The binder in this story covers a mostly helical surface, along with some neighboring loops, on a DUF6471 domain-containing protein from Alphaproteobacteria. The patch mixes acidic and basic side chains with asparagines and a few hydrophobic residues. Every structure and every change in binding described here is computed, and none is measured.

The target sequence: MSDVDAMYQTRAKNILKAELKRRGLTYRELAERLTNLGSPESERNLTNKISRGSFTTAFFIMCMDAIGAKDVQLA

The starting binder, an antibody Fv: VH: QVQLQQSAAELARPGASVKMSCKASGYTPYVQKDHWVKQRPGQGLEWIGYIITRYDYTEYNQNFKDKTTLTADKSSSTAYMQLNSLTSEDSAVYYCARLFPGKDGDYWGQGTLVTVSA VL: DIVLTQSPASLAVSLGQRATISCRASESVIKKDYQAMNWFQQTPGQPPKLLIYGASTLASGVPARFSGSGSGTDFSLNIHPMEEDDTAMYFCQQGKKSPVTFGGGTKLEIK

Folding the sequences together gives this model.
């Protein structure tokens, strides 16, 4: 894994965390909403997946749907 | 807080079709599944399927695949279920519901009674 | 399909005593460290109401006399102390695997 890959994984993590923080949502609440959408998730596994920042685009989009985000600012 | 309001009771003859509605009121900013559940008198609950209204995405219990059609009107926050080729076995209360909630709790409509009689 | 077998089908419990309802799944309902097993109460003429989610987590607004336990395939709902308002049908439900399935129900009465 390159240093640039690690930098973008950190960016992905921070973008997702910022969207949660904007809405005052905990990882516990996100895990419950993902489970409700049909993607079962424990708080522990969710925390680890977000922390790595290597989650798929599909997972990211599902998280955005689960929290009600329709757009995301990258810059 | 979400409320699910279902359409009025239906009386139908065998072989006909009925279409019922489930309208969500109250605001939820996030995507949810609108589930449909059948309950015959004095019986248990059977899951029919769900629709994700935002995407018109459906999943059906195979036992209901040929019996039911789930649709939605995103602009009115309304989900619909059509029952086709009615028989007496279709006489039941049909609920719409938002299942598998976290701490926010589940939400159920009041039910739509369908009675199929000759 | 995951078949949920509830027992007993009917149960009469004296006021203040303990009611125990069992639910057995035909296969494990664990997915990614959580127990996809829920319990619902249904009084006559009403829609179901969630009591317990994730096998043991009490839903908001549900009295503490309700509790859930178990894991994997064997689950229990406990009501202690039994009160008059608890006369209802009780259903377990699994959300691990499509189709979503419910137990056959347990009718709980005061006696």
């Amino acid at each position: 894994m390159s240093d640039v890959d690690a930098m973008y994984q950190t960016r992905a993590k921070n973008i997702l965390k910022a969207e949660l923080k904007r809405r005052g949502l905990t990882y516990r609440e996100l895990a419950e909403r993902l489970t409700n959408l049909g993607s079962p998730e424990s708080e522990r596994n969710l925390t680890n997946k977000i922390s790595r920042g290597s989650f798929t685009t599909a997972f990211f989009i599902m998280c955005m749907d689960a929290i009600g985000a329709k757009d995301v600012q990258l810059a | 807080q979400v409320q699910l309001q279902q359409s009025a009771a239906e009386l139908a003859r065998p072989g006909a079709s009925v279409k019922m509605s489930c309208k969500a009121s109250g605001y939820t900013p996030y995507v949810q599944k609108d589930h449909w559940v059948k309950q015959r008198p004095g019986q248990g609950l059977e899951w029919i399927g769900y629709i994700i209204t935002r995407y018109d995405y459906t999943e059906y219990n195979q036992n209901f695949k040929d019996k039911t059609t789930l649709t939605a009107d995103k602009s009115s926050s309304t989900a619909y279920m059509q029952l086709n080729s009615l028989t007496s076995e279709d006489s039941a209360v049909y609920y719409c519901a938002r299942l598998f909630p976290g701490k926010d709790g589940d939400y159920w409509g009041q039910g739509t009674l369908v009675t199929v009689s000759a | 399909d995951i078949v949920l077998t509830q027992s007993p089908a009917s149960l009469a419990v004296s006021l203040g005593q303990r009611a125990t309802i069992s639910c057995r799944a035909s296969e494990s309902v664990i997915k990614k460290d959580y127990q996809a097993m829920n319990w619902f109460q249904q009084t006559p003429g009403q829609p179901p109401k969630l009591l317990i989610y994730g096998a043991s987590t009490l839903a908001s607004g549900v009295p503490a006399r309700f509790s859930g336990s178990g894991s994997g395939t064997d689950f229990s709902l406990n009501i202690h102390p039994m009160e008059e308002d608890d006369t209802a049908m009780y259903f377990c439900q699994q959300g691990k695997k499509s189709p979503v399935t419910f137990g056959g129900g347990t009718k709980l009465e005061i006696k």

Numbering runs sequentially along each chain. Binder residues are marked heavy or light, and unmarked residues belong to the target.

At the start, heavy Y30 lies against R33, A66 and I67, while heavy V31, R54 and Y55 gather around D65. Heavy CDR-H3 reaches E29 and N36, and light CDR-L1 meets T35, P40, E41 and N45. Each trial makes replacements in the working design, the best so far, and is compared with it.

Trial 1. What does heavy K103N do?

Result: predicted binding is about the same, so the working design stays. The lysine's salt bridge with E29 becomes a hydrogen bond, and the asparagine still rests against that glutamate. A neutral polar partner appears to serve about as well as a charged one.

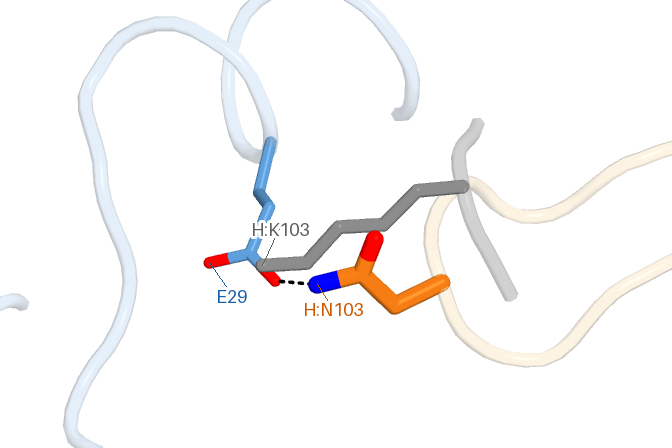
Heavy K103N near E29, with the old binder laid onto the new pose; in close-ups the old side chain is gray, the new one orange and the target's residues blue. Here and below, any dashes link polar atoms that lie close in one sampled model; the discussion ignores those that don't recur across predictions.

Trial 2. How do heavy Y55S and F100R fare together?

Result: the variant is predicted to bind worse. Heavy Y55 had hydrogen-bonded to D65 and leaned on it, and heavy F100 had covered N36. Serine may be too short to do the tyrosine's job, but the variant cannot be placed reliably, so its contacts are unknown.

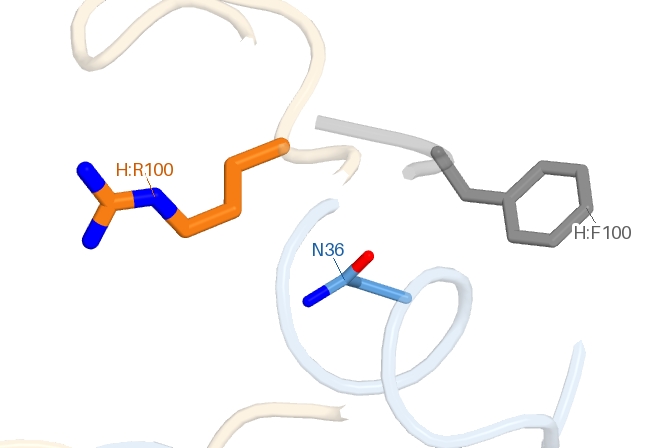
Heavy F100R near N36, with the variant laid onto the earlier design's pose.

Trial 3. What comes of heavy F100G, heavy P101M and light D33N?

Result: a predicted gain, and all three enter the working design. Glycine gives up most of the ring's contact with N36. Methionine brushes E32, T35 and N36, where proline had only brushed N36. Light N33 drops the aspartate's hydrogen bond to N45, and heavy V31 loses its packing on L37, but light K31 gains a hydrogen bond to the G38 backbone. Perhaps a more flexible CDR-H3 settles better, though no single replacement can take the credit.

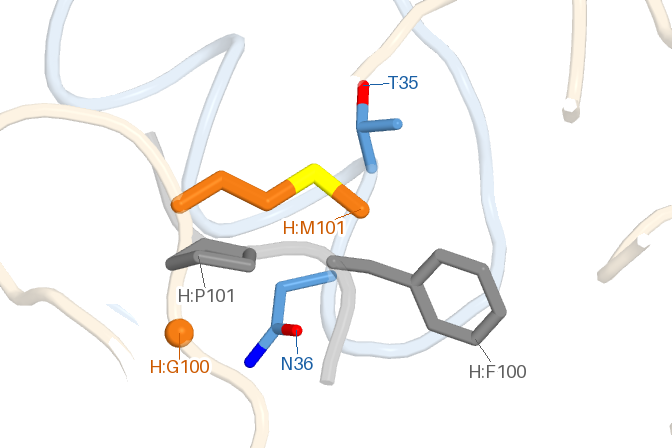
Heavy P101M and F100G beside T35 and N36.

Trial 4. What about heavy M101I, G102L and K103Y?

Result: the variant comes out far behind in the prediction, with no dependable placement. Heavy M101 and G102 had sat lightly against the helix around E32, and heavy K103 had paired with E29. Since trial 1 tolerated losing that charge, added bulk and branching in the loop seem likelier causes.

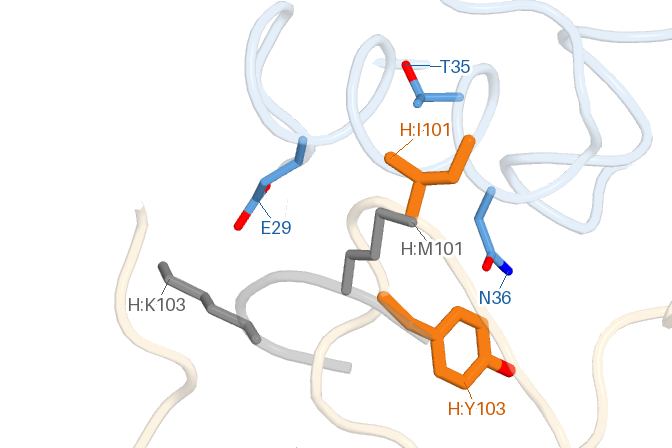
Heavy M101I and K103Y near E29, T35 and N36, with the variant laid onto the earlier design's pose.

Trial 5. Where do heavy Y30R, V31T and Y55N lead?

Result: to a large predicted loss. The replacements hit the ring lying on R33, A66 and I67, along with two partners of D65. Heavy V31 had both packed on D65 and bonded to it backbone to backbone. The new arrangement is unresolved, but arginine would plausibly sit poorly beside the positive R33.

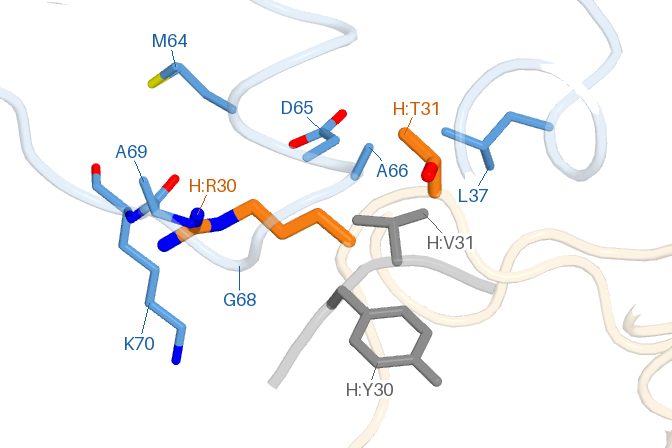
Heavy Y30R and V31T near L37, D65, A66 and their neighbors, with the variant laid onto the earlier design's pose.

Trial 6. How does the binder take heavy Y55F, heavy G102S and light Y34K?

Result: the set is computed to be unfavorable. Lacking a hydroxyl, heavy F55 loses the hydrogen bond to D65 and only grazes it. Light K34 abandons the tyrosine's packing on T35 and P40 for a faint touch on E41, while heavy S102, like the glycine, hardly meets E32. Heavy M101 gains a backbone bond to N36, but bonds to the L37 and G38 backbones disappear. The losses probably outweigh the gains.

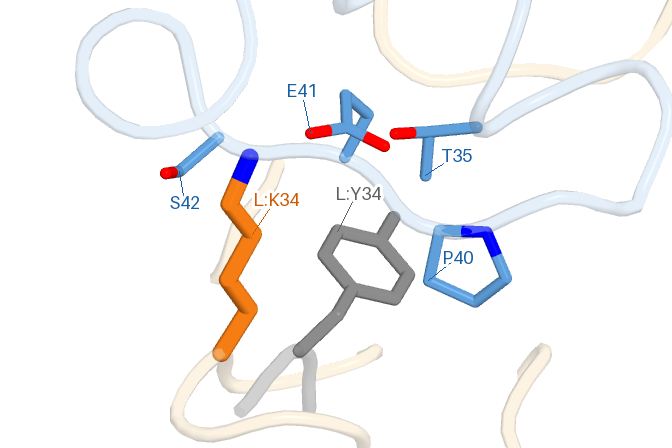
Light Y34K beside T35, P40, E41 and S42.

Trial 7. What happens with heavy V31L, heavy L99F and light Y53R?

Result: predicted binding is far worse. Previously, heavy V31 sat against D65, heavy L99 skimmed N36, and light Y53, a framework residue, hydrogen-bonded to E32. The two larger heavy-chain residues may crowd their sites, although no trustworthy model emerges to show it.

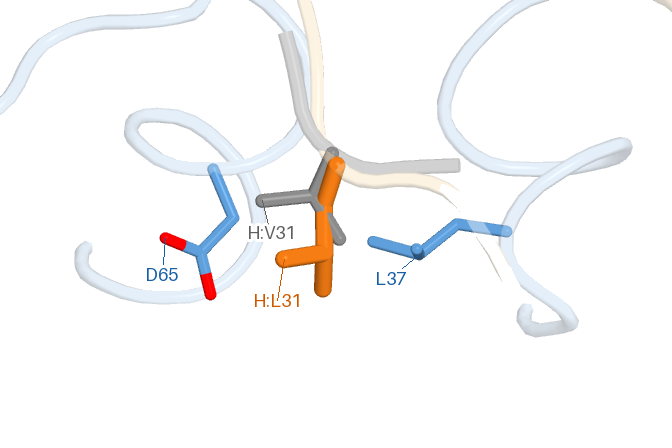
Heavy V31L beside L37 and D65.

Trial 8. And heavy L99E with M101I?

Result: the pair is expected to hurt badly. Both original residues touched the helix around N36 only lightly, and the variant's position is uncertain, so contacts explain little. Heavy M101I also appeared in trial 4, but never on its own.

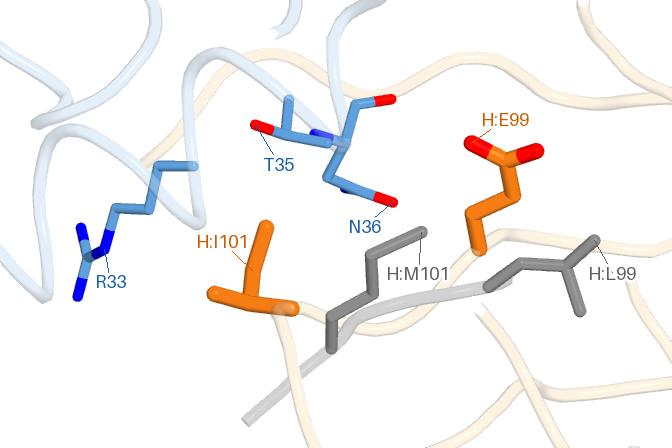
Heavy M101I and L99E near R33, T35 and N36.

Trial 9. What is the effect of heavy V31W alone?

Result: a large predicted loss, with no convincing way of docking. The valine had held its backbone close enough to bond with that of D65. A bulky tryptophan probably cannot fit while keeping that approach.

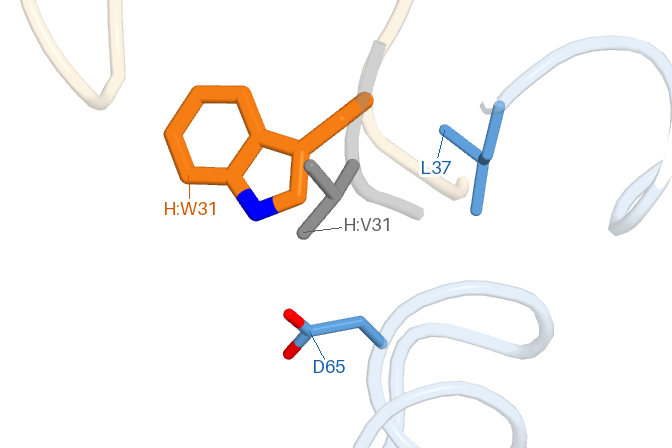
Heavy V31W beside L37 and D65.

Trial 10. How does heavy P29D turn out?

Result: it is predicted to bind better and joins the working design. Proline had just reached G68, and aspartate just reaches I67 and G68, too small a difference to explain the gain. Removing proline's backbone constraint may help CDR-H1 position its other residues.

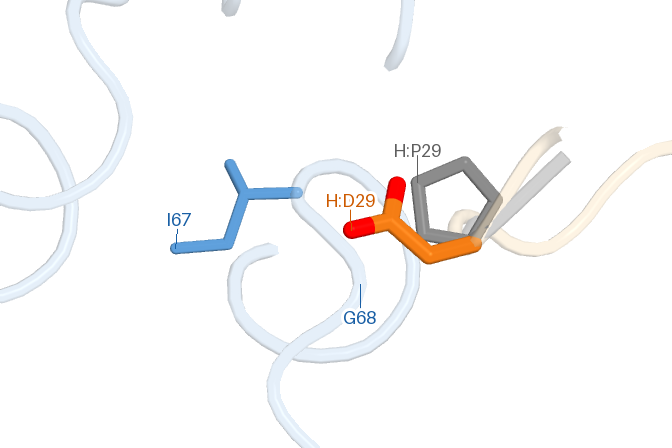
Heavy P29D beside I67 and G68.

Trial 11. What do heavy V31N, Y55W and L99V bring?

Result: the trio falls far behind in the prediction. Heavy V31 and Y55 had been bonded to D65, and in this working design the heavy L99 backbone bonds to N36. Disturbing both sites may be too much, but the new model is too uncertain to say which bonds survive.

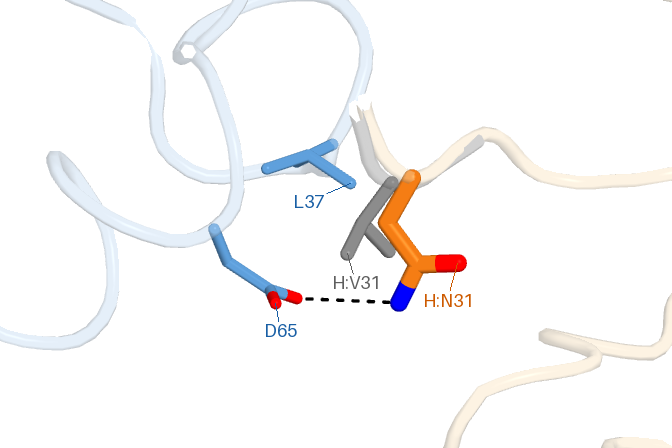
Heavy V31N beside L37 and D65.

Trial 12. How about heavy Y55R with light A59Q?

Result: the pair is computed to be favorable, and both are carried forward. Heavy R55 trades the tyrosine's hydrogen bond and packing for a salt bridge with D65, while heavy R54 loses its own bridge there. Heavy K33 gains a bond to the N36 backbone, and heavy M101 and light Y53 settle against E32, though light K31 lets go of G38. Light position 59 has no lasting target contact before or after. Arginine, well matched to a carboxylate, is therefore the likelier contributor, but it is not tested alone.

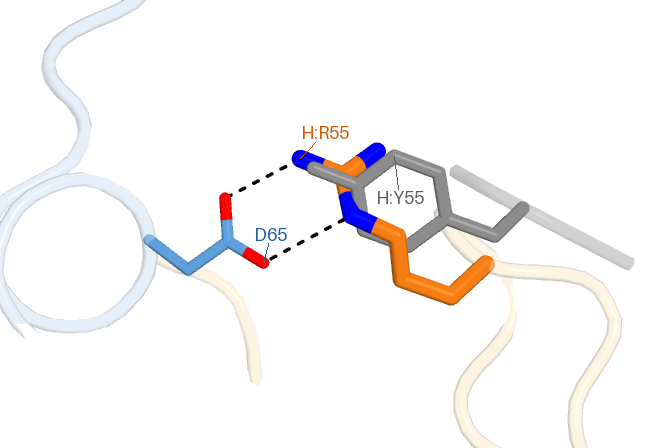
Heavy Y55R beside D65.

Trial 13. What follows from heavy L99D and light K31R?

Result: the variant is predicted to bind much worse. Heavy D99 presses closer to N36 than leucine did, and light R31 keeps the lysine's packing on P40. Contacts appear elsewhere, including a backbone bond from light K32 to S42, but heavy K33 loses its bond to N36 and heavy M101 its packing on E32. A charge replacing leucine may unsettle the base of CDR-H3.

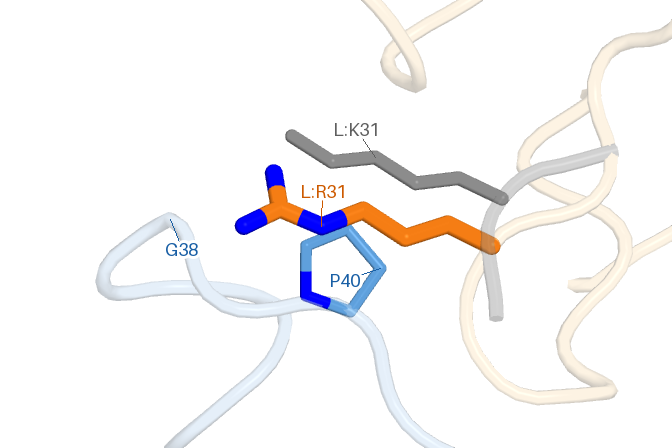
Light K31R beside G38 and P40.

Trial 14. What do heavy Y27R and light Y34F change?

Result: the prediction is essentially level, and neither is kept. Heavy position 27 has no steady hold on the target either way. Light F34 stays on T35 but leaves P40, which light K32 picks up, and heavy Y30 slips off A66. The light-chain hydroxyl looks dispensable here.

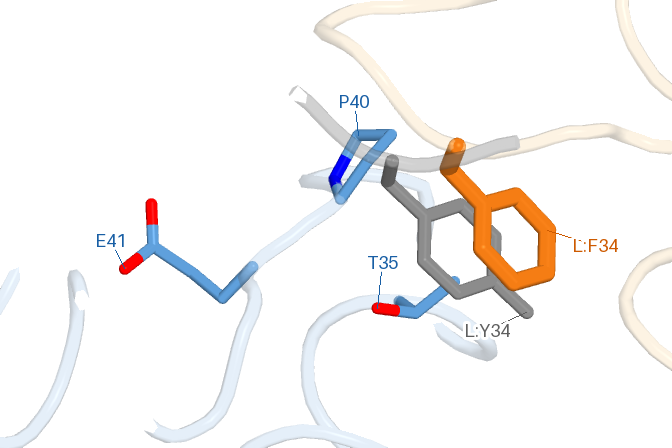
Light Y34F beside T35, P40 and E41.

Trial 15. How does heavy L99H do?

Result: it comes out behind in the prediction. The leucine's faint contact with N36 becomes a backbone hydrogen bond, and light K32 adds contacts with E41 and S42. These additions do not account for a loss, which suggests that leucine matters within the binder itself.

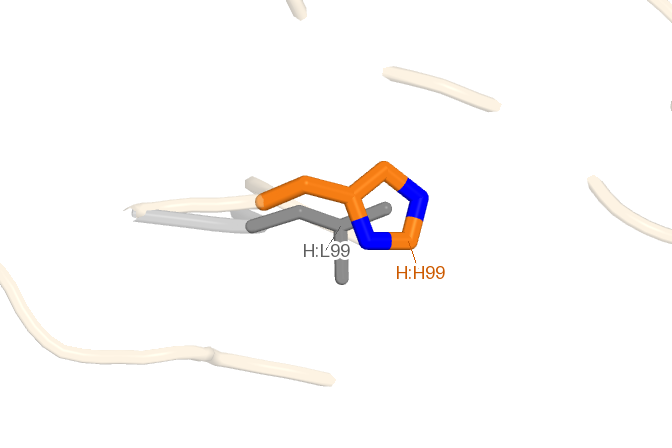
Close-up of heavy L99H.

Trial 16. What about heavy G100E and light K31L?

Result: together they are expected to hurt considerably. Heavy E100 hydrogen-bonds to N36, which glycine scarcely reached, light L31 still rests on P40, and heavy D29 moves onto G68. The contacts offer no explanation. Losing glycine's flexibility or making the binder more negative near an acidic helix could be responsible.

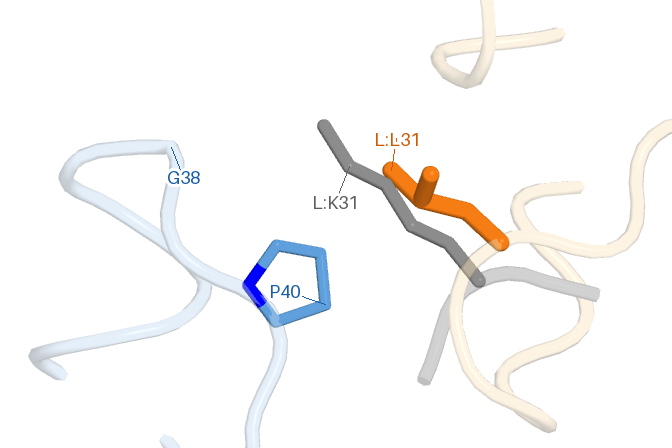
Light K31L beside G38 and P40.

Trial 17. What does heavy L99T do?

Result: it is computed to be strongly unfavorable. Threonine skims N36 just as leucine did, but the neighbors shift as in trial 13: heavy M101 gains a backbone bond to N36 and loses its packing on E32, and heavy K33 loses its bond to N36. Leucine probably supports the shape of these loops, a reading that fits every replacement tried there.

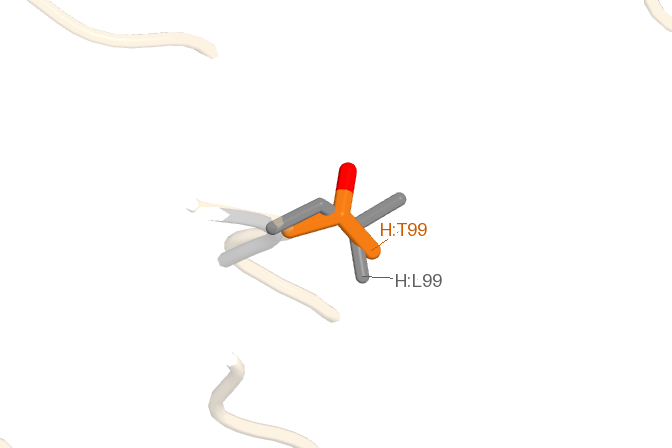
Close-up of heavy L99T.

Trial 18. How does light K32T fare?

Result: predicted binding hardly moves, and the lysine stays. Threonine keeps the backbone hydrogen bond to N45 and adds a bond to the P40 backbone. The retained bond needs no particular side chain, which may explain the tolerance.

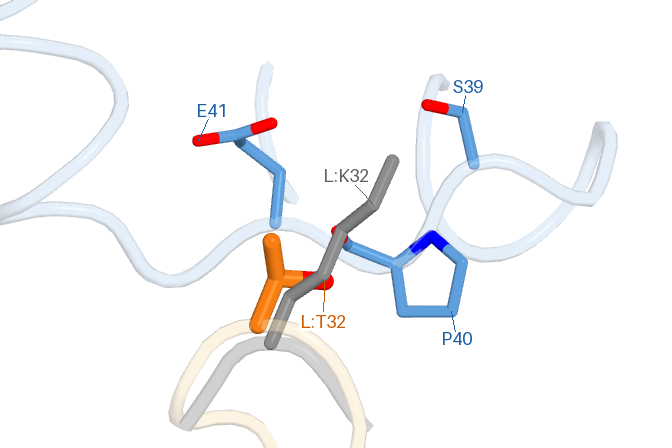
Light K32T beside S39, P40 and E41.

The best design overall is the one from trial 12, carrying heavy P29D, Y55R, F100G and P101M with light D33N and A59Q. It is predicted to bind far better than the start, with moderate confidence in the modelled interface.

Its sequence: VH: QVQLQQSAAELARPGASVKMSCKASGYTDYVQKDHWVKQRPGQGLEWIGYIITRRDYTEYNQNFKDKTTLTADKSSSTAYMQLNSLTSEDSAVYYCARLGMGKDGDYWGQGTLVTVSA VL: DIVLTQSPASLAVSLGQRATISCRASESVIKKNYQAMNWFQQTPGQPPKLLIYGASTLQSGVPARFSGSGSGTDFSLNIHPMEEDDTAMYFCQQGKKSPVTFGGGTKLEIK

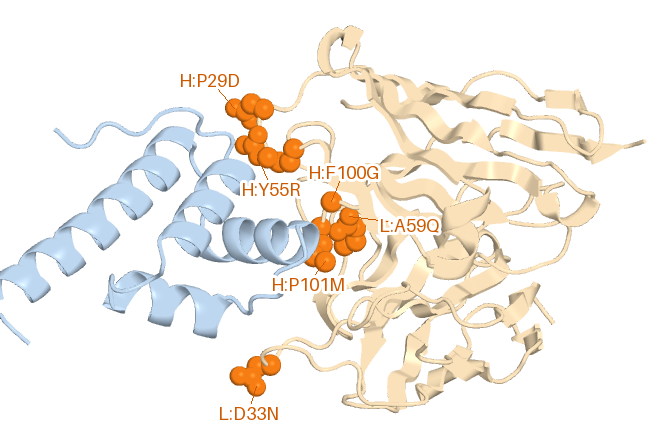
The whole final complex, with the target pale blue, the binder pale orange and the side chains that differ from the start as orange spheres.

So what does this target want? Around D65, the predictions favor a compact valine at heavy 31 and a hydrogen-bond donor with reach at heavy 55, where the best design has arginine. Next door, heavy Y30 spreads its ring over R33, A66 and I67, heavy K33 bonds to the N36 and L37 backbones, and aspartate is preferred to proline at heavy 29.

Along the helix from E29 to N36, the favored CDR-H3 has leucine at heavy 99, glycine at 100 and methionine at 101, though the last two are only supported as part of a group. Heavy 103 can offer E29 lysine or asparagine, heavy D104 pairs with R33, and light Y53 bonds to E32. Near T35 and P40, the predictions favor keeping light K31 and an aromatic ring at light 34, while light 32 accepts lysine or threonine.

The predictions argue against bulk at heavy 31, against replacing heavy L99, and against loading CDR-H3 with several large side chains at once. They also caution against judging by added contacts, since several variants gain hydrogen bonds and still lose predicted binding.